Substitutions in a minibinder against a polymerase/histidinol phosphatase domain protein

The target is the polymerase/histidinol phosphatase N-terminal domain-containing protein from Actinomycetota.

Target sequence: MRIDLHTHSTVSDGTESPADVMRSAHAAGIDVVALTDHDSMAGLEDAAEMAAALGMNFVPGIEVSCRHDGISVHLLAYWPDPSDEEVIAMLGLTRDARLDRAKEIVRRVGADYPLVWDDVLAQSGGAETVGRPHIADALVTRGVFATRDDAFAKVLAGNSAYYVPHYAPEVFDAIRTFRATGAVTVFAHPGADGRGKVVPTSVIELMADAGLVGLEVEHRDHNEPQRDRLARIAQRLGLVHTGASDYHGTGKVNRLGENVTSDAALHQLQDARGR

Starting binder: GDDGDEAAREAEAYRQRQVLQPLEAKVFHAFAELRGTGDREGKRMGREALHMVLALRPLLRTDVEAAGPLLARFAALVARLVAHVARRRARNNN

In silico complex, binder last:
């Protein structure tokens, strides 16, 4: 089977509706697909309904924004419980913090560039999770920068004068919270050092102790040495070796199915459900 | 006017959320510490704190004046919860 467990929709920073992500996955020949929007489960019902109509197997998911020692960490959680009060509260806090951060970034950038909050609202299209990609798209639409990447390089990256620190839950707390509800946790793109700082191996060991189930090894932001290192860590710690596209529609060049998870790895994730 | 009133409400809502965020983080950390223990008093306090978070978050968006007293009560509850967990940890380390 072709299995892609990391995709984004207009619920967060992708450009396709949850249903259209499923249609695109079907057209790309994907047999098993997860929707994993940033800090929101709002797209999961529509995605599940469309996947069923297309005869695809759907894995409900979420990409949870976390931190450790000031370093951003993304945690995939599969089969989350959307009714769990701890999960709801944690995600609400994270989305409120993202919104506050986005408004402050716009205020700082707007002092020097033609950008106001309404420009960002126009780009978010009713997304439940607003982030720096929506600000980048607003700047591109205003003609300030040619591309999303240019906006990040000039004004949105972590070394920018406009950078605003953001709150996100401690990764170990997030792992414990989601695992306690039966969700299966996977560390997204753990070696992507082109995006910013990454946590050392010792932190991955502590995440395993907290209940981490897998590592996303096959990702376009990992070169071959990074994939080799992460594969050895996964093997040593008994973590499931996954791969996925991190698809965002036209928001990124990533293509569905460019990296995949094996049938055996998917069965290992399924066996971990419910603890 | 209405632009100035809305800006003032948004500024106050932002301030309250900045107070709320570190308190909520402490609640989630306390839940992680209490998980799998037999500490029924700690879990009861944690559940109460969680329900206050769920009540506070919509108020911060819609009624900043109503949120202020509840935020103060929440801060007091979080302080008690943190102290409770710390005392349990100290006893278990001995």
């Amino acid at each position: 089977m072709r299995i892609d467990l990391h995709t984004h929709s207009t619920v967060s920073d992708g450009t396709e509706s949850p249903a259209d992500v499923m249609r695109s996955a079907h057209a790309a020949g994907i047999d098993v697909v997860a929707l994993t929007d940033h800090d929101s489960m709002a797209g999961l019902e529509d995605a599940a309904e469309m996947a069923a109509a297309l005869g695809m197997n759907f894995v409900p998911g979420i990409e949870v924004s976390c931190r450790h020692d000031g370093i951003s960490v993304h945690l995939l959680a599969y089969w989350p419980d959307p009714s769990d009060e701890e999960v709801i509260a944690m995600l609400g806090l994270t989305r409120d913090a993202r919104l506050d951060r986005a408004k402050e970034i716009v205020r700082r950038v707007g002092a020097d560039y033609p950008l106001v909050w309404d420009d960002v609202l126009a780009q978010s299209g009713g997304a439940e999770t607003v982030g720096r990609p929506h600000i980048a798209d607003a700047l591109v639409t205003r003609g300030v920068f040619a591309t999303r990447d240019d906006a990040f390089a000039k004004v949105l990256a972590g070394n920018s004068a406009y950078y605003v620190p953001h709150y996100a839950p401690e990764v170990f707390d997030a792992i414990r919270t989601f695992r306690a509800t039966g969700a299966v946790t996977v560390f997204a793109h753990p070696g992507a050092d082109g995006r910013g700082k990454v946590v050392p191996t010792s932190v991955i060991e502590l995440m395993a102790d907290a209940g981490l189930v897998g590592l996303e090894v096959e990702h376009r932001d990992h070169n071959e040495p990074q994939r080799d290192r992460l594969a050895r860590i996964a093997q040593r710690l008994g973590l499931v070796h996954t791969g996925a596209s991190d698809y965002h529609g036209t928001g990124k060049v990533n293509r569905l199915g460019e990296n995949v998870t094996s049938d055996a790895a998917l069965h290992q994730l399924q066996d971990a459900r419910g603890r | 006017g209405d632009d100035g009133d809305e800006a003032a409400r948004e500024a106050e809502a932002y301030r309250q959320r900045q107070v709320l965020q570190p308190l909520e983080a402490k609640v989630f950390h306390a839940f992680a510490e209490l998980r799998g223990t037999g500490d029924r008093e700690g879990k009861r306090m944690g559940r109460e704190a969680l329900h206050m978070v769920l009540a506070l978050r919509p108020l911060l968006r819609t009624d900043v004046e109503a949120a202020g007293p509840l935020l103060a009560r929440f801060a007091a509850l979080v302080a008690r919860l943190v102290a409770h967990v710390a005392r349990r940890r100290a006893r278990n380390n001995n």

All structures and outcomes here are computed predictions about the binding interface, not measurements.

Is R57P expected to increase the affinity of the starting binder for the target?

Result: No; a large decrease is expected. Arg57, in the binder's second helix, forms a salt bridge with target Asp96, hydrogen-bonds to the backbone of Ala89 and rests against Ala89, Gly92 and Leu93. The proline candidate cannot be placed reliably, probably because proline both removes these interactions and disrupts the helix. The start remains the running best.

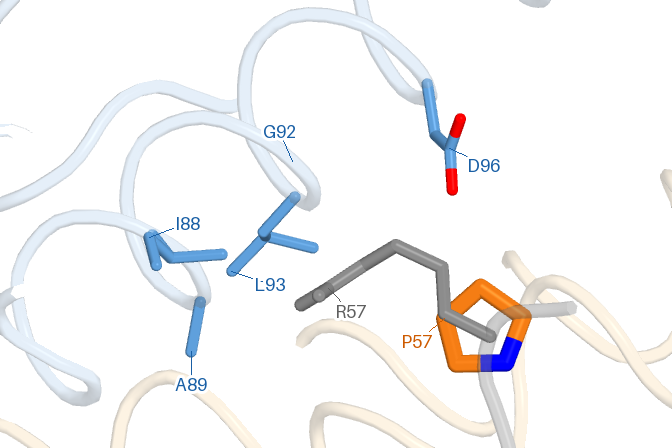
R57P laid onto the earlier pose, with the old side chain gray, the new one orange and target residues, including Ala89, Leu93 and Asp96, blue. The close-ups each come from a single predicted structure, whose polar contacts are dashed; the text counts only contacts that most of the models share.

Assume L50Y is introduced. Is binding predicted to drop?

Result: Yes, it is predicted to drop sharply. Leu50, also in the binder's second helix, lies against target Glu85 and Glu86. With tyrosine, no dependable binding mode emerges; the larger, rigid ring may not fit there.

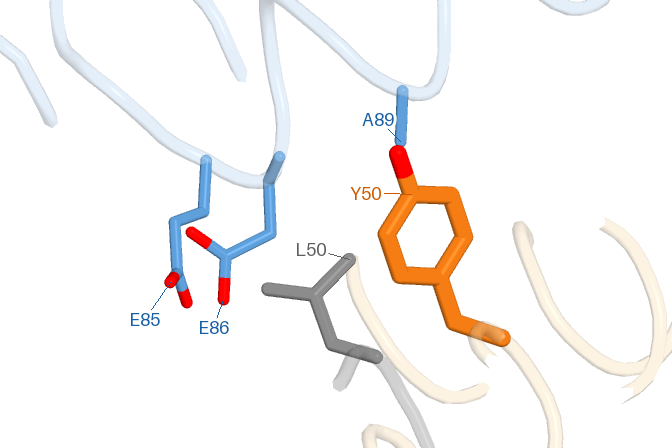
L50Y beside target Glu85, Glu86 and Ala89.

Is Q21F bad news for binding?

Result: No, good news: predicted binding rises. Gln21, in the binder's first helix, touches target Leu93 and Tyr167. Phenylalanine instead lies against Asp96, Ala97 and Tyr167, with a backbone hydrogen bond to Tyr167. Its ring plausibly covers this surface better than a polar amide, although binder Arg57 stops packing against target Ala89. This candidate becomes the running best.

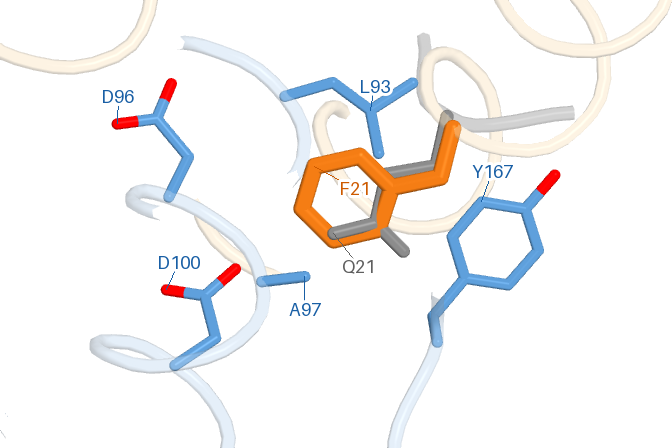
Q21F among target Leu93, Asp96, Ala97 and Tyr167.

With Phe21 in place, is R35M expected to increase affinity?

Result: No; a large decrease is expected. Arg35, in a binder loop, forms a salt bridge with target Glu86 and touches Ala180. Methionine keeps the Ala180 contact but cannot pair with the acid. The missing charge is the likely cause, and a new contact between binder Leu50 and target Ala89 does not compensate.

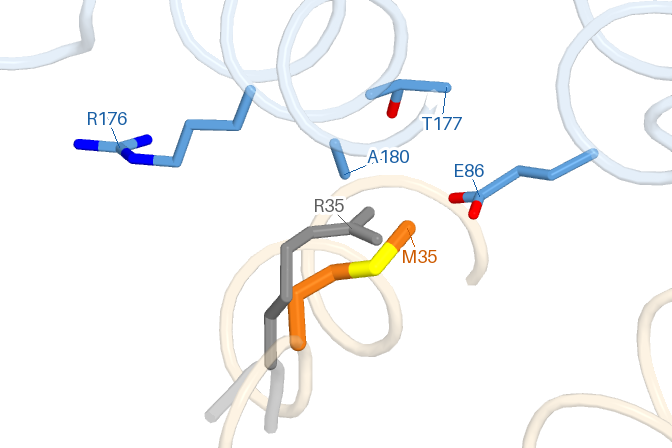
R35M near target Glu86 and Ala180.

Suppose H29N is introduced. Is binding predicted to fall?

Result: Yes, it is predicted to fall steeply. His29, in the binder's first helix, sits against target Asp173 and hydrogen-bonds to it. Asparagine can also donate hydrogen bonds but may be too short here. That explanation is tentative, since this candidate's position on the target is uncertain.

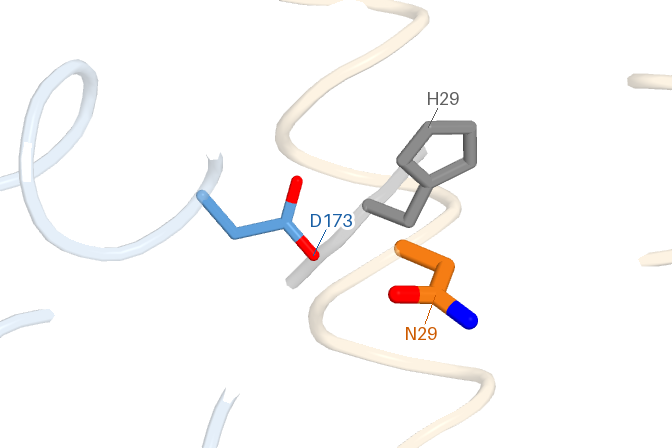
H29N with target Asp173.

Does L50R spell trouble for binding?

Result: Yes, predicted binding suffers badly. A positive charge might seem to suit target Glu85 and Glu86, which binder Leu50 touches, yet no convincing complex results. Since tyrosine also fares poorly, the position may need leucine's compact, nonpolar shape.

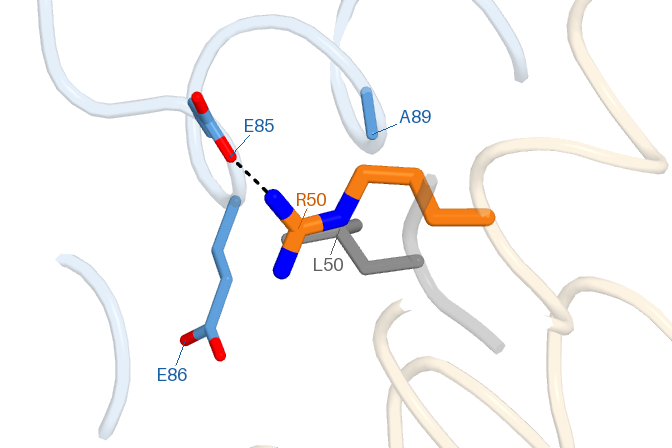
L50R beside target Glu85, Glu86 and Ala89.

Is R35L expected to strengthen binding?

Result: No; much weaker binding is expected. Leucine cannot replace the salt bridge from binder Arg35 to target Glu86, and the candidate has no trustworthy bound arrangement. Together with methionine, this suggests that a nonpolar side chain is not enough at this loop position.

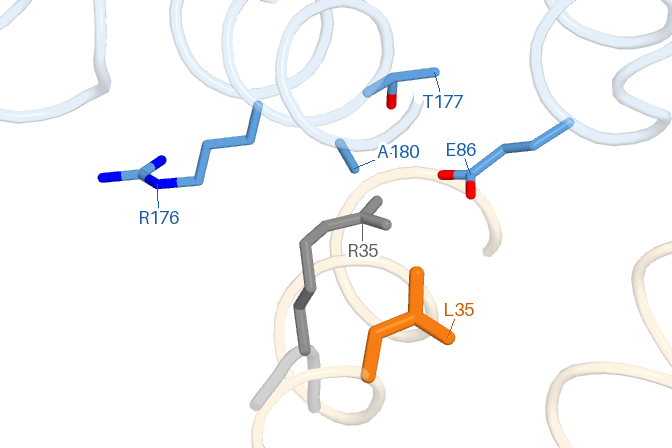
R35L laid onto the earlier pose, near target Glu86 and Ala180.

Assume F31R is introduced. Is binding predicted to drop?

Result: No, it is predicted to rise. Phe31, in the binder's first helix, rests against target Glu86. Arginine keeps that contact and adds a salt bridge, probably a better match for an acid than a neutral ring. Binder Phe28 and Leu54 also gain contact with target Glu86 and Glu85, respectively. F31R joins Q21F in the running best.

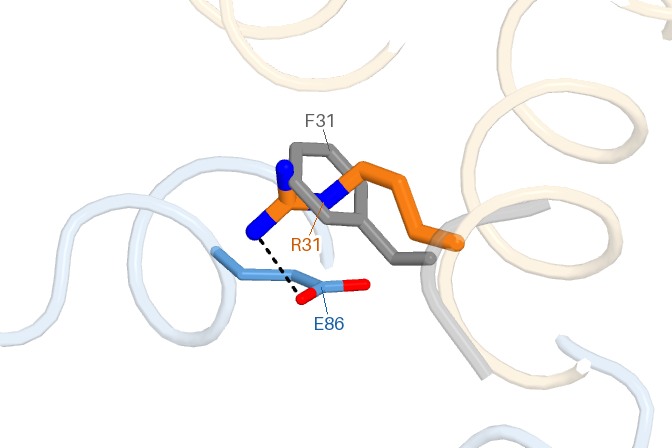
F31R with target Glu86.

Is A32N bad news for binding?

Result: No, good news: modelled binding improves. Ala32, in the binder's first helix, touches target Asp173 and Arg176. Asparagine stays against Arg176 and hydrogen-bonds to Thr177 and to the side chain and backbone of Asp173. Its amide appears to satisfy polar groups that a methyl group cannot. A32N is carried forward.

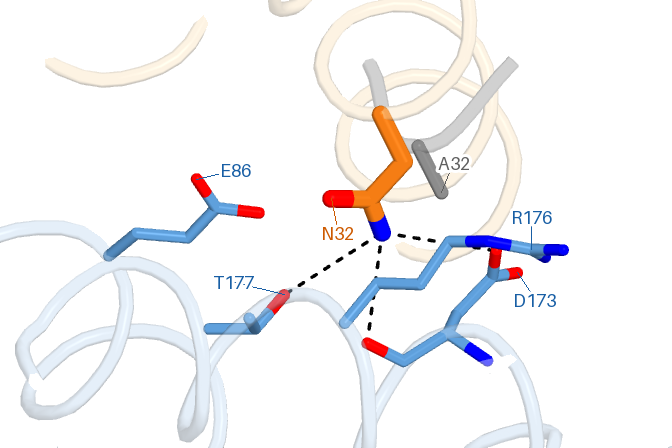
A32N among target Asp173, Arg176 and Thr177.

Is N32F expected to raise affinity over the running best?

Result: No; a large decrease is expected. The ring still touches target Arg176, but the hydrogen bonds to Asp173 and Thr177 vanish. Farther away, binder Arg17 loses contact with target Asp96, and binder Arg57 loses its hydrogen bond to the target's Ala89 backbone. Bulk seems a poor replacement for polar pairing here.

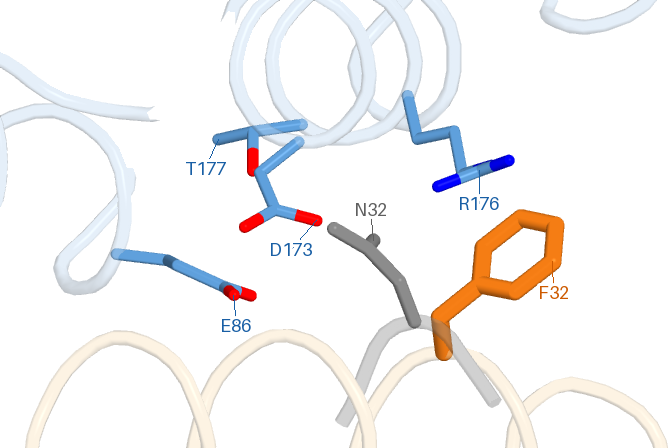
N32F among target Asp173, Arg176 and Thr177.

If A25G is introduced, is binding predicted to weaken?

Result: No, it is predicted to stay about level. Ala25, in the binder's first helix, only grazes target Tyr167 and Asp173, and glycine keeps a faint contact with Asp173. The methyl group apparently contributes little. With nothing gained, the running best keeps alanine.

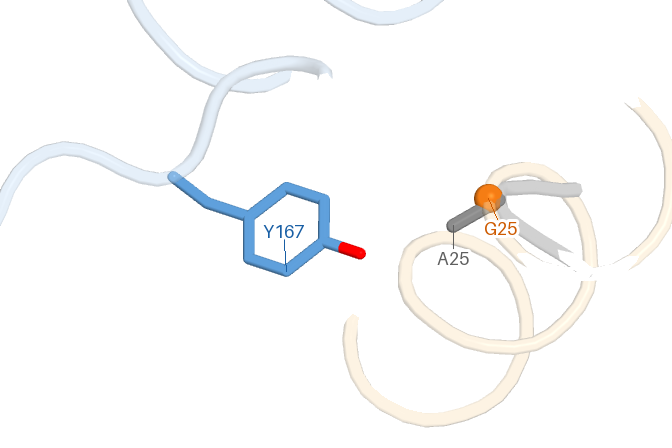
A25G near target Tyr167.

Does N32S hurt binding?

Result: Yes, predicted binding suffers. Serine hydrogen-bonds to target Arg176 but gives up asparagine's bonds to Asp173 and Thr177, while binder Arg57 regains contact with target Ala89. Polarity alone seems insufficient; the reach and geometry of the amide probably matter. Asn32 stays in the binder.

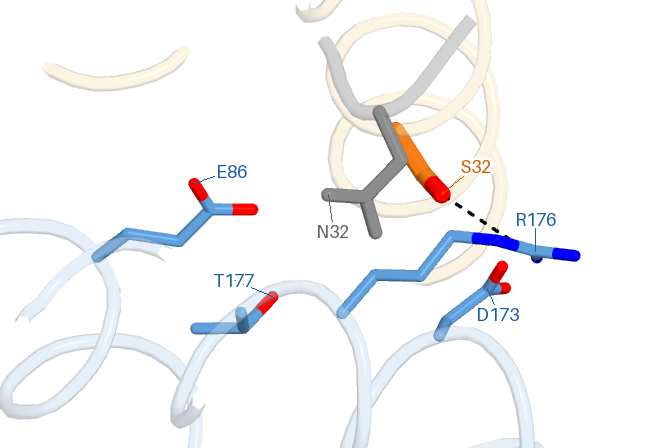
N32S among target Asp173, Arg176 and Thr177.

Is A25V expected to increase affinity?

Result: No; essentially no change is expected. Valine trades alanine's light contacts with target Tyr167 and Asp173 for equally marginal ones with Leu93 and Ala168. As with glycine, this suggests that binder position 25 contributes little, and alanine is retained.

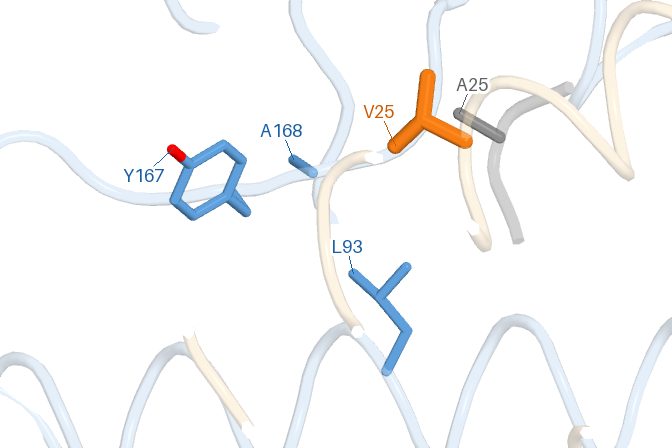
A25V near target Leu93, Tyr167 and Ala168.

Assume E24G is introduced. Is binding predicted to drop?

Result: No, it is predicted to rise. Glu24, in the binder's first helix, lies against target Leu93, which glycine scarcely reaches. However, binder Leu20, Phe28 and Val53 all gain contact with that leucine. Removing the charged side chain may let these nonpolar neighbours close around it. The gain comes despite binder Arg17 and Arg31 losing their packing against target Asp96 and Glu86, respectively, and binder Arg57 losing its hydrogen bond to the target's Ala89 backbone. E24G is kept.

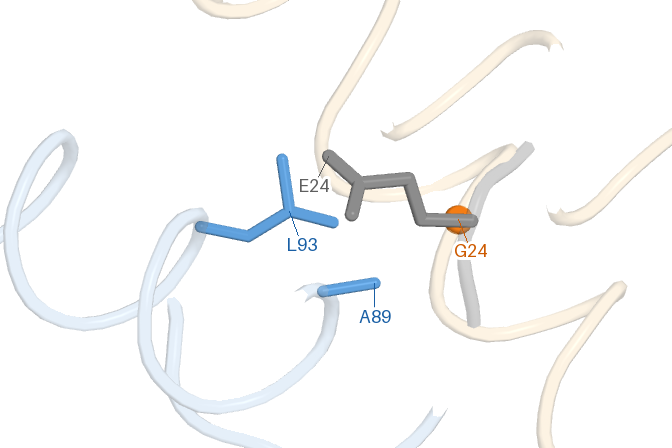
E24G near target Ala89 and Leu93.

The best design overall carries Q21F/E24G/F31R/A32N and is predicted to bind far better than the start.

Final binder: GDDGDEAAREAEAYRQRQVLFPLGAKVFHARNELRGTGDREGKRMGREALHMVLALRPLLRTDVEAAGPLLARFAALVARLVAHVARRRARNNN

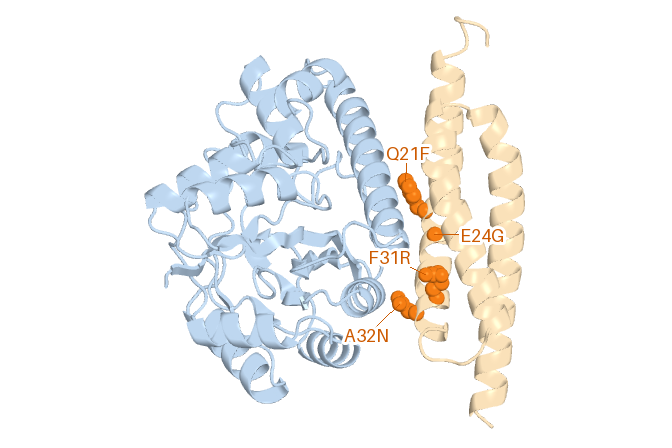
The final complex, with the target pale blue, the binder pale orange and the side chains that differ from the start as orange spheres.

Against this target, the predictions favor arginines placed to meet its acids: binder Arg31 and Arg35 at target Glu86, Arg57 at Asp96 and, though never varied, Arg17 at Asp100. Around target Leu93 they favor nonpolar cover from binder Leu20, Phe21, Phe28 and Val53, with Phe21 extending to target Tyr167 and glycine at binder position 24 apparently making room. The target's polar patch is best served by binder His29 bonding to Asp173 and binder Asn32 bonding to Asp173 and Thr177.

Binder position 25 tolerates glycine, alanine or valine. The predictions disfavor proline at 57, nonpolar replacements at 35, asparagine at 29, and phenylalanine or serine at 32. At position 50 they favor leucine over tyrosine or arginine, so a nearby target acid is not by itself a reason to add positive charge.